# Side-chain swaps in a minibinder against citrate lyase holo-[acyl-carrier protein] synthase

The surface this binder covered on Clostridium citrate lyase holo-[acyl-carrier protein] synthase had three main parts: an N-terminal helix with a hydrophobic stripe bordered by charges, a neighboring loop, and a patch near the C-terminus.

Target sequence: MNADELIFKILEGKEKRALRQRELLETYKNTLISFTLNIPGIYKLSDKYKLVFNEGINLIEKTLKNENIKVIYSEKIERESGYEFFCLVDSPAKEIKKHMINIEYVSLLGRLFDIDVFDKNGELLSRANFNIGKRKCLVCEKDAVVCSRERAHSIEEVIRAIDILIDKFVEENTNV

Starting 66-residue binder: QELRITEEDLEELGDLDPEELVERLRYYYRKYGKDEANREEFKKLLKAFRKAMRNHGFEDYFFFWN

A model of the two together, with the target as the first chain:
Amino acid sequence: MNADELIFKILEGKEKRALRQRELLETYKNTLISFTLNIPGIYKLSDKYKLVFNEGINLIEKTLKNENIKVIYSEKIERESGYEFFCLVDSPAKEIKKHMINIEYVSLLGRLFDIDVFDKNGELLSRANFNIGKRKCLVCEKDAVVCSRERAHSIEEVIRAIDILIDKFVEENTNV
Amino acid sequence: QELRITEEDLEELGDLDPEELVERLRYYYRKYGKDEANREEFKKLLKAFRKAMRNHGFEDYFFFWN
Repeated sequence: MNADELIFKILEGKEKRALRQRELLETYKNTLISFTLNIPGIYKLSDKYKLVFNEGINLIEKTLKNENIKVIYSEKIERESGYEFFCLVDSPAKEIKKHMINIEYVSLLGRLFDIDVFDKNGELLSRANFNIGKRKCLVCEKDAVVCSRERAHSIEEVIRAIDILIDKFVEENTNV
Repeated sequence: QELRITEEDLEELGDLDPEELVERLRYYYRKYGKDEANREEFKKLLKAFRKAMRNHGFEDYFFFWN
């Protein structure tokens, strides 16, 4: 598939994700967790990215179980535009958002997670409501928004940092 | 339903910041991009979008985060 066709698929995927979020919120009227990977570029599918996606789901599900939060419905979608996970839960959105922020902050792979939380009325909760720091850059210790606006790093540098982070996770989580 | 890109439309892209450019591209896709008859005209828009991103100092595909 050439680059232009991948771009069309990414645009289509973003619209399908937004539609699916609305459909789920209208059907269930529960807190919605919407998880995707925080990666740049047009190449969204790989064995490494699938591993990151599966780990993110594992952490979400483990957290929900440990907190005795009932899962009403969940689904995984693999699109040409990337991996998507949706989870409807029986718990207040603010409580869920706190848990999801914690996953993003404490996990080795957390900077690769993009975990959105919608309340039962369809409102997206923001990190600002929880008085916490901004998302950090994948390459350096600066805030990600600062690096992006200043064009501090090439896409190749960001992809390399992602690969290093994934490789570190794999090494730390194997017996070999 | 028919997409026709004017020179004025292309010049306007040069005035948009990167976030506005992405939102404008999503708007055009939502309104026109599903119709295959618009595919060739949409490719012109996409090339102009990538040029505008490069003019801001970004690589062509950098702003296609999830």

In the starting model, binder helices 2 and 3 lay against the stripe, around target Ile7, Phe8 and Leu11. The binder's aromatic tail reached the target's Asn38–Lys44 loop and its Ser148–Ile155 patch.

All structures here were computed, and every verdict on binding is a prediction from a modeled interface, with nothing measured. Each mutant was built on and compared with the working design, the top scorer up to that point. Residues belong to the binder unless marked as the target's.

## Leu46→Ile/Asp60→Phe/Trp65→Phe

The first mutant, Leu46→Ile/Asp60→Phe/Trp65→Phe, scored above the starting binder and became the working design. On helix 3, Ile46 kept leucine's contacts with target Asp4 and Ile7 and added target Phe8. In the tail, Phe60 met target Ser148, where aspartate had lacked a regular partner.

Trp65 had rested on target Asn38, Ile39 and Pro40. Phe65 instead lay against target Ile10 and Lys14, and its backbone hydrogen bond moved from target Lys14 to Lys44. Glu59 lost a hydrogen bond to the backbone of target Ile155. Fuller coverage of the stripe may have outweighed that loss, though no single swap can be credited.

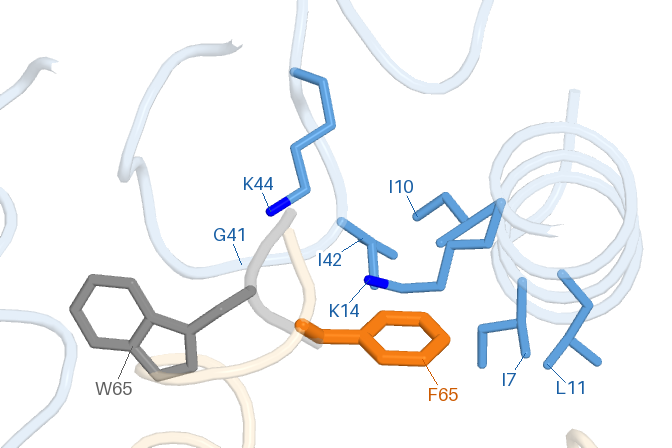
Trp65→Phe, with the old side chain gray, the new one orange, and target residues including Ile10, Lys14 and Lys44 blue. Dashes in these pictures mark polar contacts in a single prediction; the discussion ignores those that don't recur across predictions.

## Lys43→Phe

Lys43→Phe was predicted to strengthen binding and was kept. The lysine, on helix 3, had made no lasting contact, whereas phenylalanine settled against target Asp4, Glu5 and Phe8. The ring probably extended the hydrophobic interface by covering target Phe8 and the carbon portions of the acidic side chains. Phe64 also gained contact with target Ile7 and a backbone hydrogen bond to target Lys44.

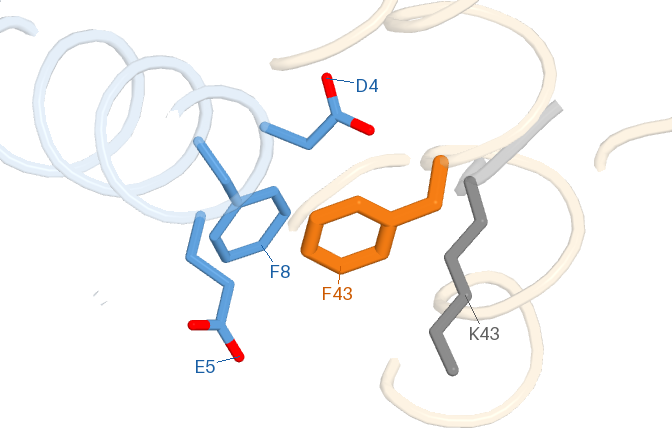
Lys43→Phe beside target Asp4, Glu5 and Phe8.

## Phe60→Asp/Phe63→Tyr

With Phe60→Asp/Phe63→Tyr, the design was more likely to bind, by the model, and both swaps were carried forward. Phe60 no longer held a consistent contact by this stage, and the restored aspartate had none either. Phe63 had also been unengaged, but Tyr63 hydrogen-bonded to target Ser148, including its backbone. Glu59 recovered its contact and hydrogen bond with target Ile155. Tyrosine's added hydroxyl is a plausible explanation, although it was not tested alone.

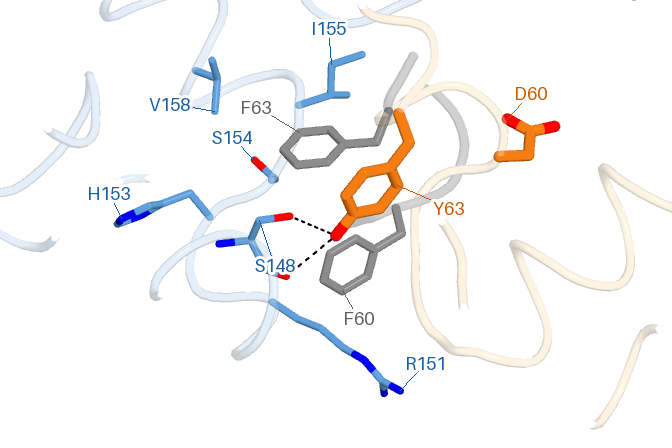
Phe60→Asp/Phe63→Tyr with target Ser148, Arg151, Ile155 and nearby residues.

## Lys47→Arg

Lys47→Arg scored below the working design and was dropped. Lys47, on helix 3, had formed a salt bridge with target Asp4, which arginine only grazed. Glu59 also lost its hydrogen bond to target Ile155. Since the charge was unchanged, arginine's longer reach and broader tip may have fitted poorly.

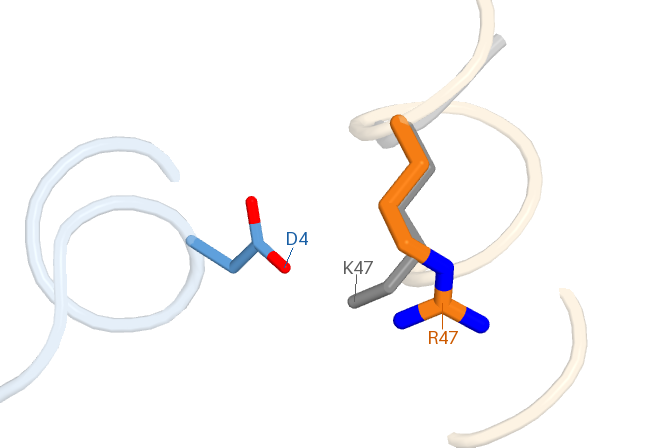
Lys47→Arg next to target Asp4.

## Gly57→Asp

Gly57→Asp was predicted to weaken binding. Both residues, in the loop after helix 3, merely brushed target Arg151, so local contacts did not explain the result. Farther along, Phe64 lost its backbone hydrogen bond to target Lys44, and Phe65 left target Ile39 and Pro40. Glycine's backbone freedom may have helped position the tail.

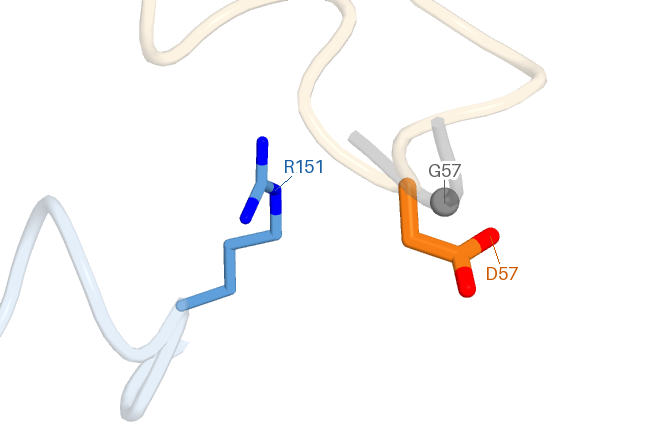
Gly57→Asp near target Arg151.

## Phe58→Ala/Phe65→Ile

The model rated Phe58→Ala/Phe65→Ile less likely to bind. Phe58 had leaned on target Arg151, which alanine hardly reached. In the working design, Phe65 now sat on target Asn38, Ile39 and Pro40, with a backbone hydrogen bond to target Lys14. Ile65 managed only a glancing contact with target Ile10.

The binder also shifted, giving Phe62, Tyr63 and Phe64 new partners while Glu59 came off target Ile155. Those new contacts apparently did not make up for the missing rings.

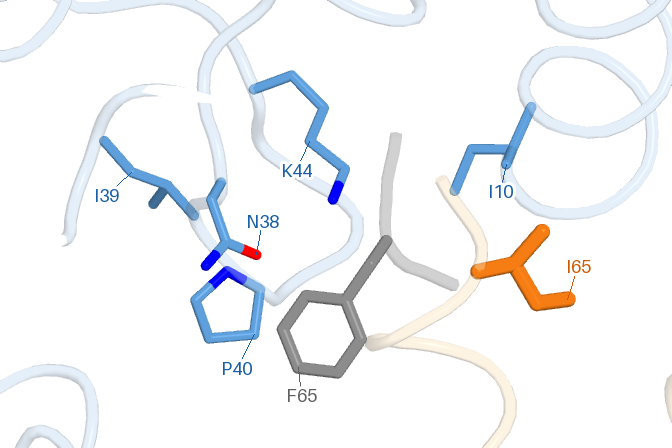
Phe65→Ile among target Ile10, Asn38, Ile39, Pro40 and Lys44.

## Phe43→Lys

The reversion Phe43→Lys scored far below the working design. The ring's contacts with target Asp4, Glu5 and Phe8 vanished, and lysine found no stable partner despite the nearby acids. Tyr61 also lost its packing against target Gly41. Tested alone in both directions, this position clearly favored the ring over the positive charge.

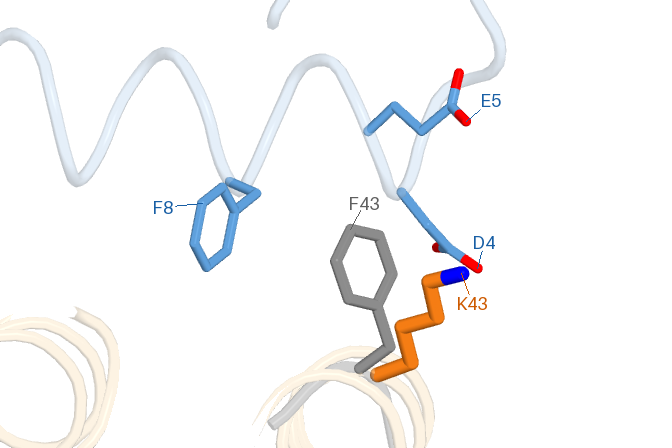
Phe43→Lys with target Asp4, Glu5 and Phe8.

## Gly33→Lys/Phe65→Met

Gly33→Lys/Phe65→Met was predicted to weaken binding sharply. Gly33, between helices 2 and 3, had skimmed target Phe8, and lysine made no persistent contact. Met65 preserved the backbone hydrogen bond to target Lys14 but gave up the packing on target Asn38, Ile39 and Pro40. A flexible chain may have replaced the flat ring poorly, and losing glycine may have strained the turn, but the two effects could not be separated.

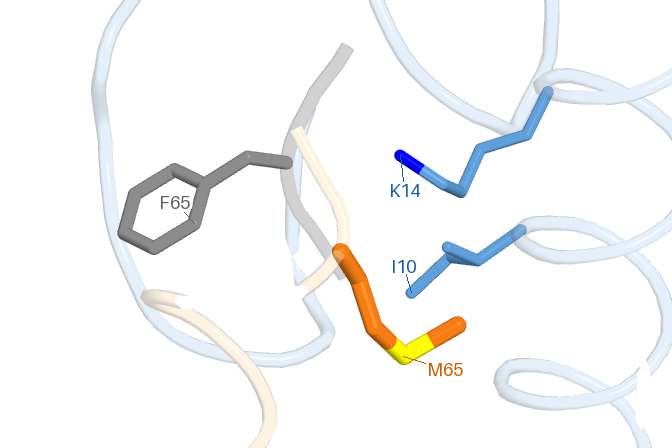
Phe65→Met near target Ile10 and Lys14, with the old binder overlaid on the new pose.

## Phe43→Trp/Phe65→Leu

Phe43→Trp/Phe65→Leu came in below the working design. Tryptophan covered target Asp4, Glu5 and Phe8 just as phenylalanine had. Leu65, like methionine, retained the backbone bond to target Lys14 without resting on the target loop, and Glu59 lost its bond to target Ile155. The contacts point toward the tail as the cause, suggesting that hydrophobicity alone was not enough at position 65.

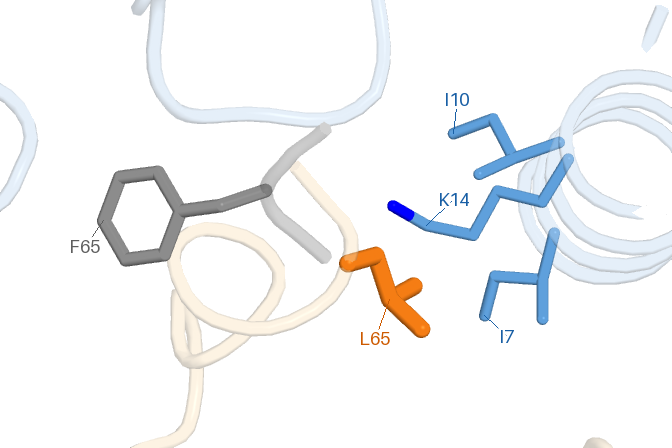
Phe65→Leu by target Ile7, Ile10 and Lys14, with the previous binder superimposed on the new pose.

## Glu19→Asp/Glu59→Ser

Predicted binding weakened with Glu19→Asp/Glu59→Ser. Glu19, on helix 2, had made a salt bridge with target Arg149, which aspartate, one carbon shorter, did not maintain. Glu59 had lain against target Ile155 and hydrogen-bonded to its backbone, while serine scarcely met it. Reach seemed to count for more than relieving the like-charge approach between Glu59 and target Glu156.

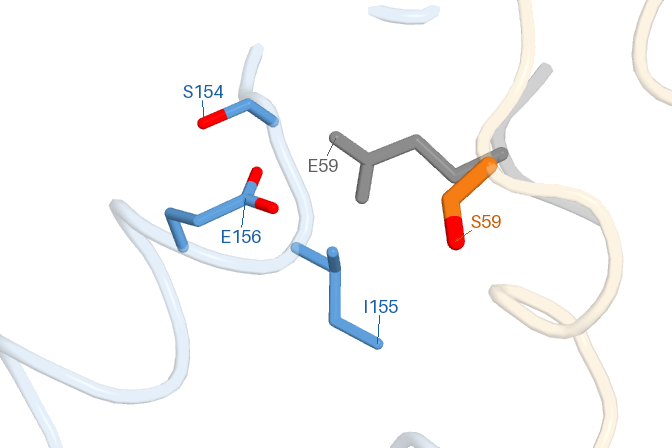
Glu59→Ser alongside target Ser154, Ile155 and Glu156.

## Asp17→Thr/Phe64→Tyr

The Asp17→Thr/Phe64→Tyr mutant was less likely to bind, by the model. Loop position 17 had no regular target partner either way. Phe64 had nestled against target Ile7 and Ile10, its backbone bonded to target Lys44, but tyrosine left that site and only brushed target Ser148. Glu59 also disengaged from target Ile155. A hydroxyl is costly to bury among hydrocarbon side chains, which could explain the ring's departure.

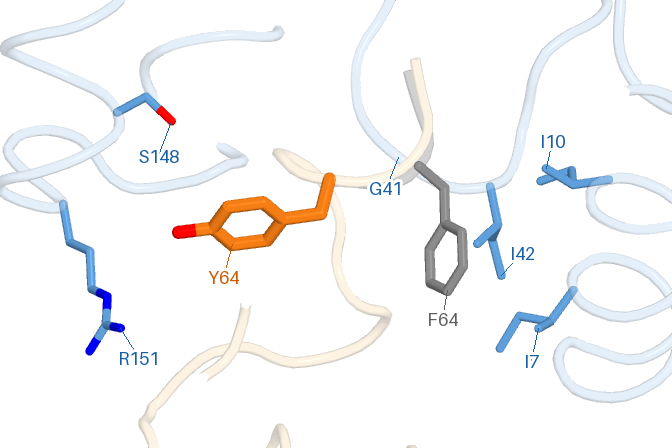
Phe64→Tyr with target residues including Ile7, Ile10 and Ser148.

## Glu59→Ile/Phe62→Leu/Phe65→Asp

Glu59→Ile/Phe62→Leu/Phe65→Asp scored lower than the working design. Ile59, whose side chain cannot hydrogen-bond, lost hold of target Ile155. Phe62 had spanned target Pro40, Ile155 and Val158, of which leucine retained only Ile155. Asp65 made just faint contact with the target loop that phenylalanine had covered. All three positions lost contacts, so any could have contributed.

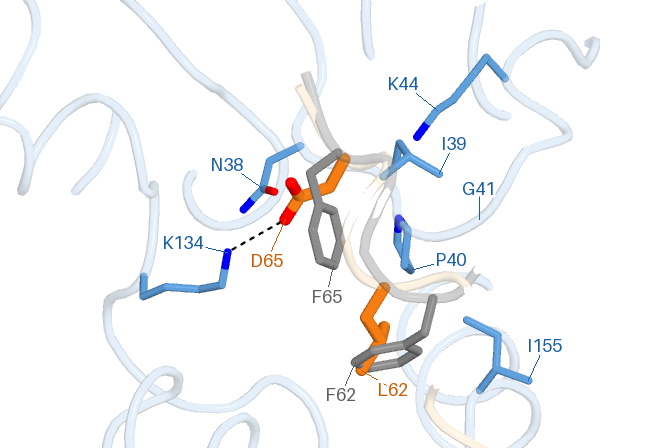
Phe62→Leu/Phe65→Asp with target Asn38–Gly41, Lys44 and Ile155.

## His56→Gln/Glu59→Tyr

The model predicted weaker binding for His56→Gln/Glu59→Tyr. Position 56, at the end of helix 3, went from no consistent contact to a marginal one with target Arg151. Tyr59 lay along target His153, Ser154 and Ile155, hydrogen-bonding to the backbone of target His153 instead of Ile155. Although Phe65 picked up target Ile10, Phe64 lost it, and Phe62 lost target Val158. The local gain may have come at the expense of the rest of the tail.

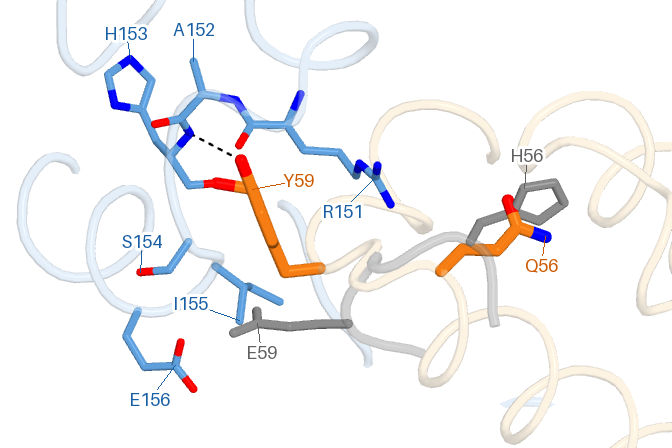
His56→Gln/Glu59→Tyr beside the target stretch from Arg151 to Glu156.

## Tyr29→Lys/Gly57→Val

Tyr29→Lys/Gly57→Val left the design much less likely to bind, by the model. Tyr29, on helix 2, had covered target Phe8, Leu11, Glu12 and Glu15. Lysine lost target Leu11 and formed a salt bridge with target Glu15, while Arg30 lost its own, suggesting that one ion pair simply displaced another. The bridge from Lys47 to target Asp4 went too. Val57 had no sustained contact and may have added a backbone penalty.

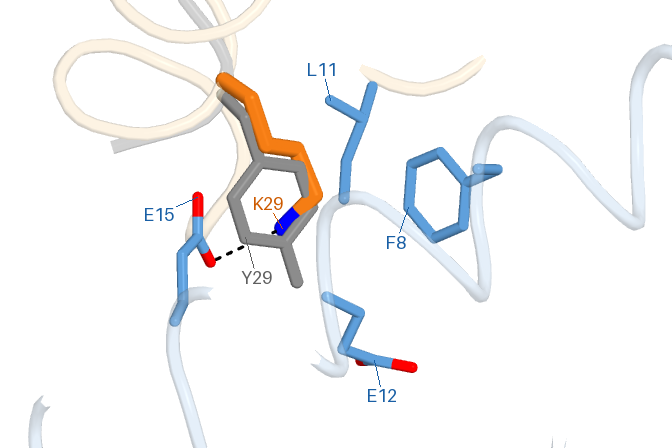
Tyr29→Lys facing target Phe8, Leu11, Glu12 and Glu15.

## Arg30→Lys/Phe43→Val/Phe58→Gln

Arg30→Lys/Phe43→Val/Phe58→Gln fell far below the working design. Lys30 still touched target Glu15, but without the salt bridge. Valine, presumably too short, lost the contacts of Phe43 with target Asp4, Glu5 and Phe8, while Gln58 stayed against target Arg151. Phe64 also detached from target Ile7, Ile10 and Lys44, so the losses spanned both helices and the tail.

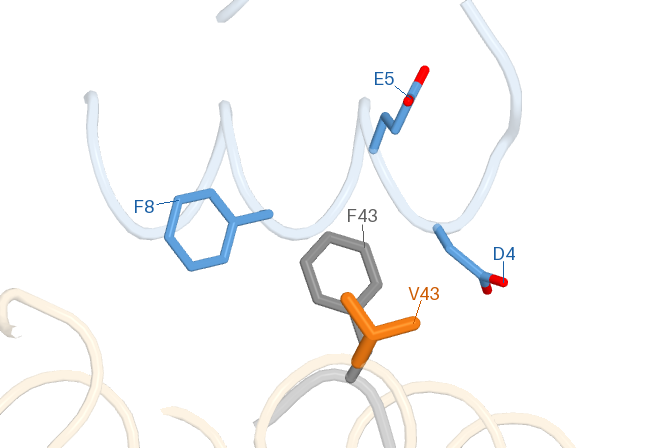
Phe43→Val opposite target Asp4, Glu5 and Phe8.

## Ile46→Lys

Ile46→Lys was predicted to weaken binding greatly. Isoleucine had fitted against target Asp4, Ile7 and Phe8. The mutant could not be placed reliably on the target, so its contacts are unknown. Most likely, putting a charge against the hydrophobic stripe cost more than target Asp4 could repay.

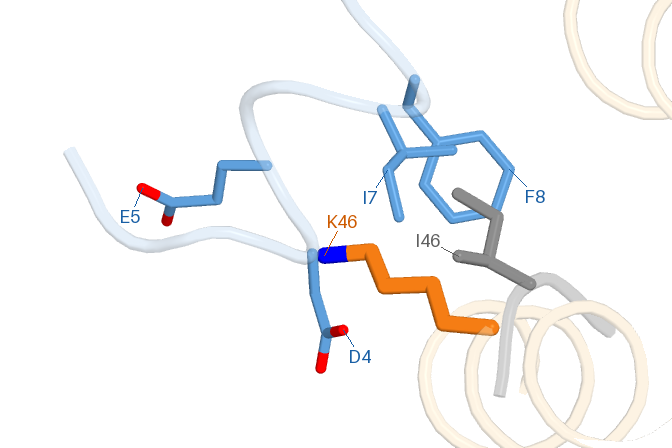
Ile46→Lys with target Asp4, Glu5, Ile7 and Phe8.

## Arg30→Lys

On its own, Arg30→Lys scored below the working design. Again, lysine on helix 2 stayed beside target Glu15 without reproducing the salt bridge, which arginine's longer, forked side chain probably made more easily. Elsewhere, Glu59 slipped off target Ile155, and Tyr61 no longer packed against target Gly41.

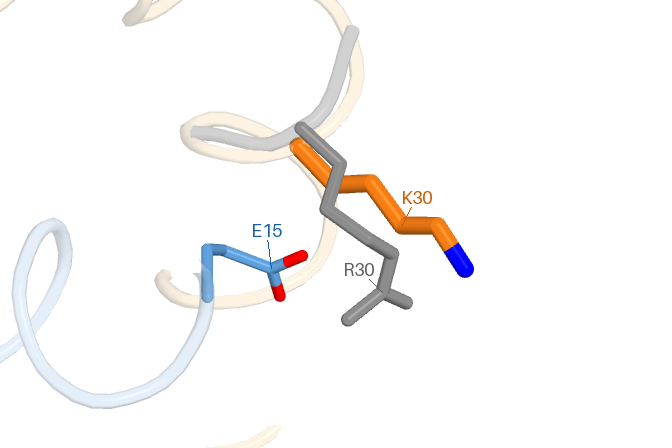
Arg30→Lys next to target Glu15.

## Leu25→Gln/Glu59→Arg/Phe64→Ile

By the model, Leu25→Gln/Glu59→Arg/Phe64→Ile made binding less likely. Gln25, on helix 2, kept leucine's contact with target Leu11 but brought a polar amide to that hydrophobic spot. Arg59 lost glutamate's hydrogen bond and only skirted target Ile155 and Glu156, despite complementing the latter's charge. Ile64 met target Pro40 in place of Ile7 and Ile10, and Phe62 came away from target Ile155 and Val158. The decline may have had several sources.

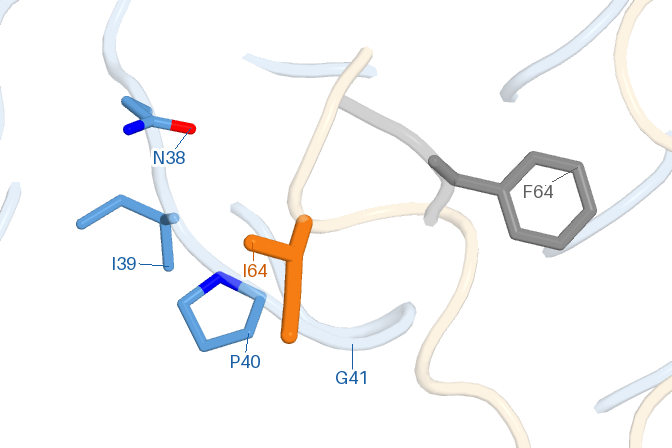
Phe64→Ile near target Asn38–Gly41, with the old binder laid over the new pose.

## The final design

The best design overall was the one reached with Phe60→Asp/Phe63→Tyr. Its net swaps were Lys43→Phe/Leu46→Ile/Phe63→Tyr/Trp65→Phe. It scored far above the starting binder, and its interface was predicted with confidence.

Final sequence: QELRITEEDLEELGDLDPEELVERLRYYYRKYGKDEANREEFFKLIKAFRKAMRNHGFEDYFYFFN

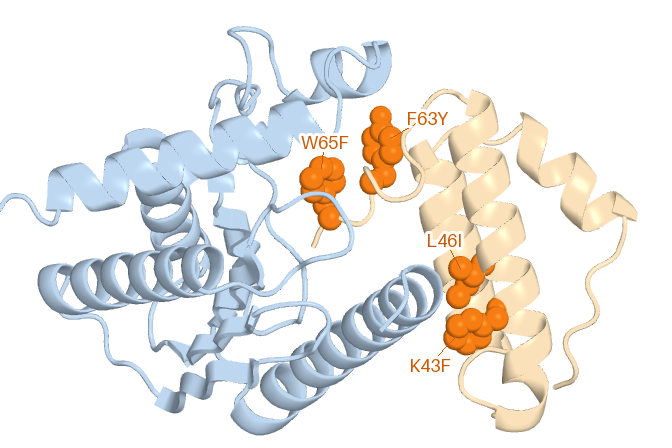
The whole final complex, with the target pale blue, the binder pale orange, and side chains that differ from the start as orange spheres.

## What this target wants from a binder

The predictions favored hydrophobic cover for the target's N-terminal helix, supplied by Leu25, Tyr29, Phe42, Phe43, Ile46 and Phe64. The clearest single-swap evidence supported a ring at position 43 and argued against lysine at either 43 or 46.

Around that core, they favored charged side chains of suitable length and shape: Arg30 for target Glu15, Lys47 for target Asp4 and, less certainly, Glu19 for target Arg149. Even exchanging lysine and arginine at 30 or 47 lowered predicted binding.

In the tail, the preferred arrangement had Phe62 bridging the target's loop and C-terminal patch, Phe65 on that loop, and Glu59 and Tyr63 hydrogen-bonding to target Ile155 and Ser148, respectively. The predictions discouraged replacing Gly57 or Glu59, adding a hydroxyl at 64, and removing the ring at 62, 64 or 65. Most tail swaps came in combinations, so those preferences are less firmly established.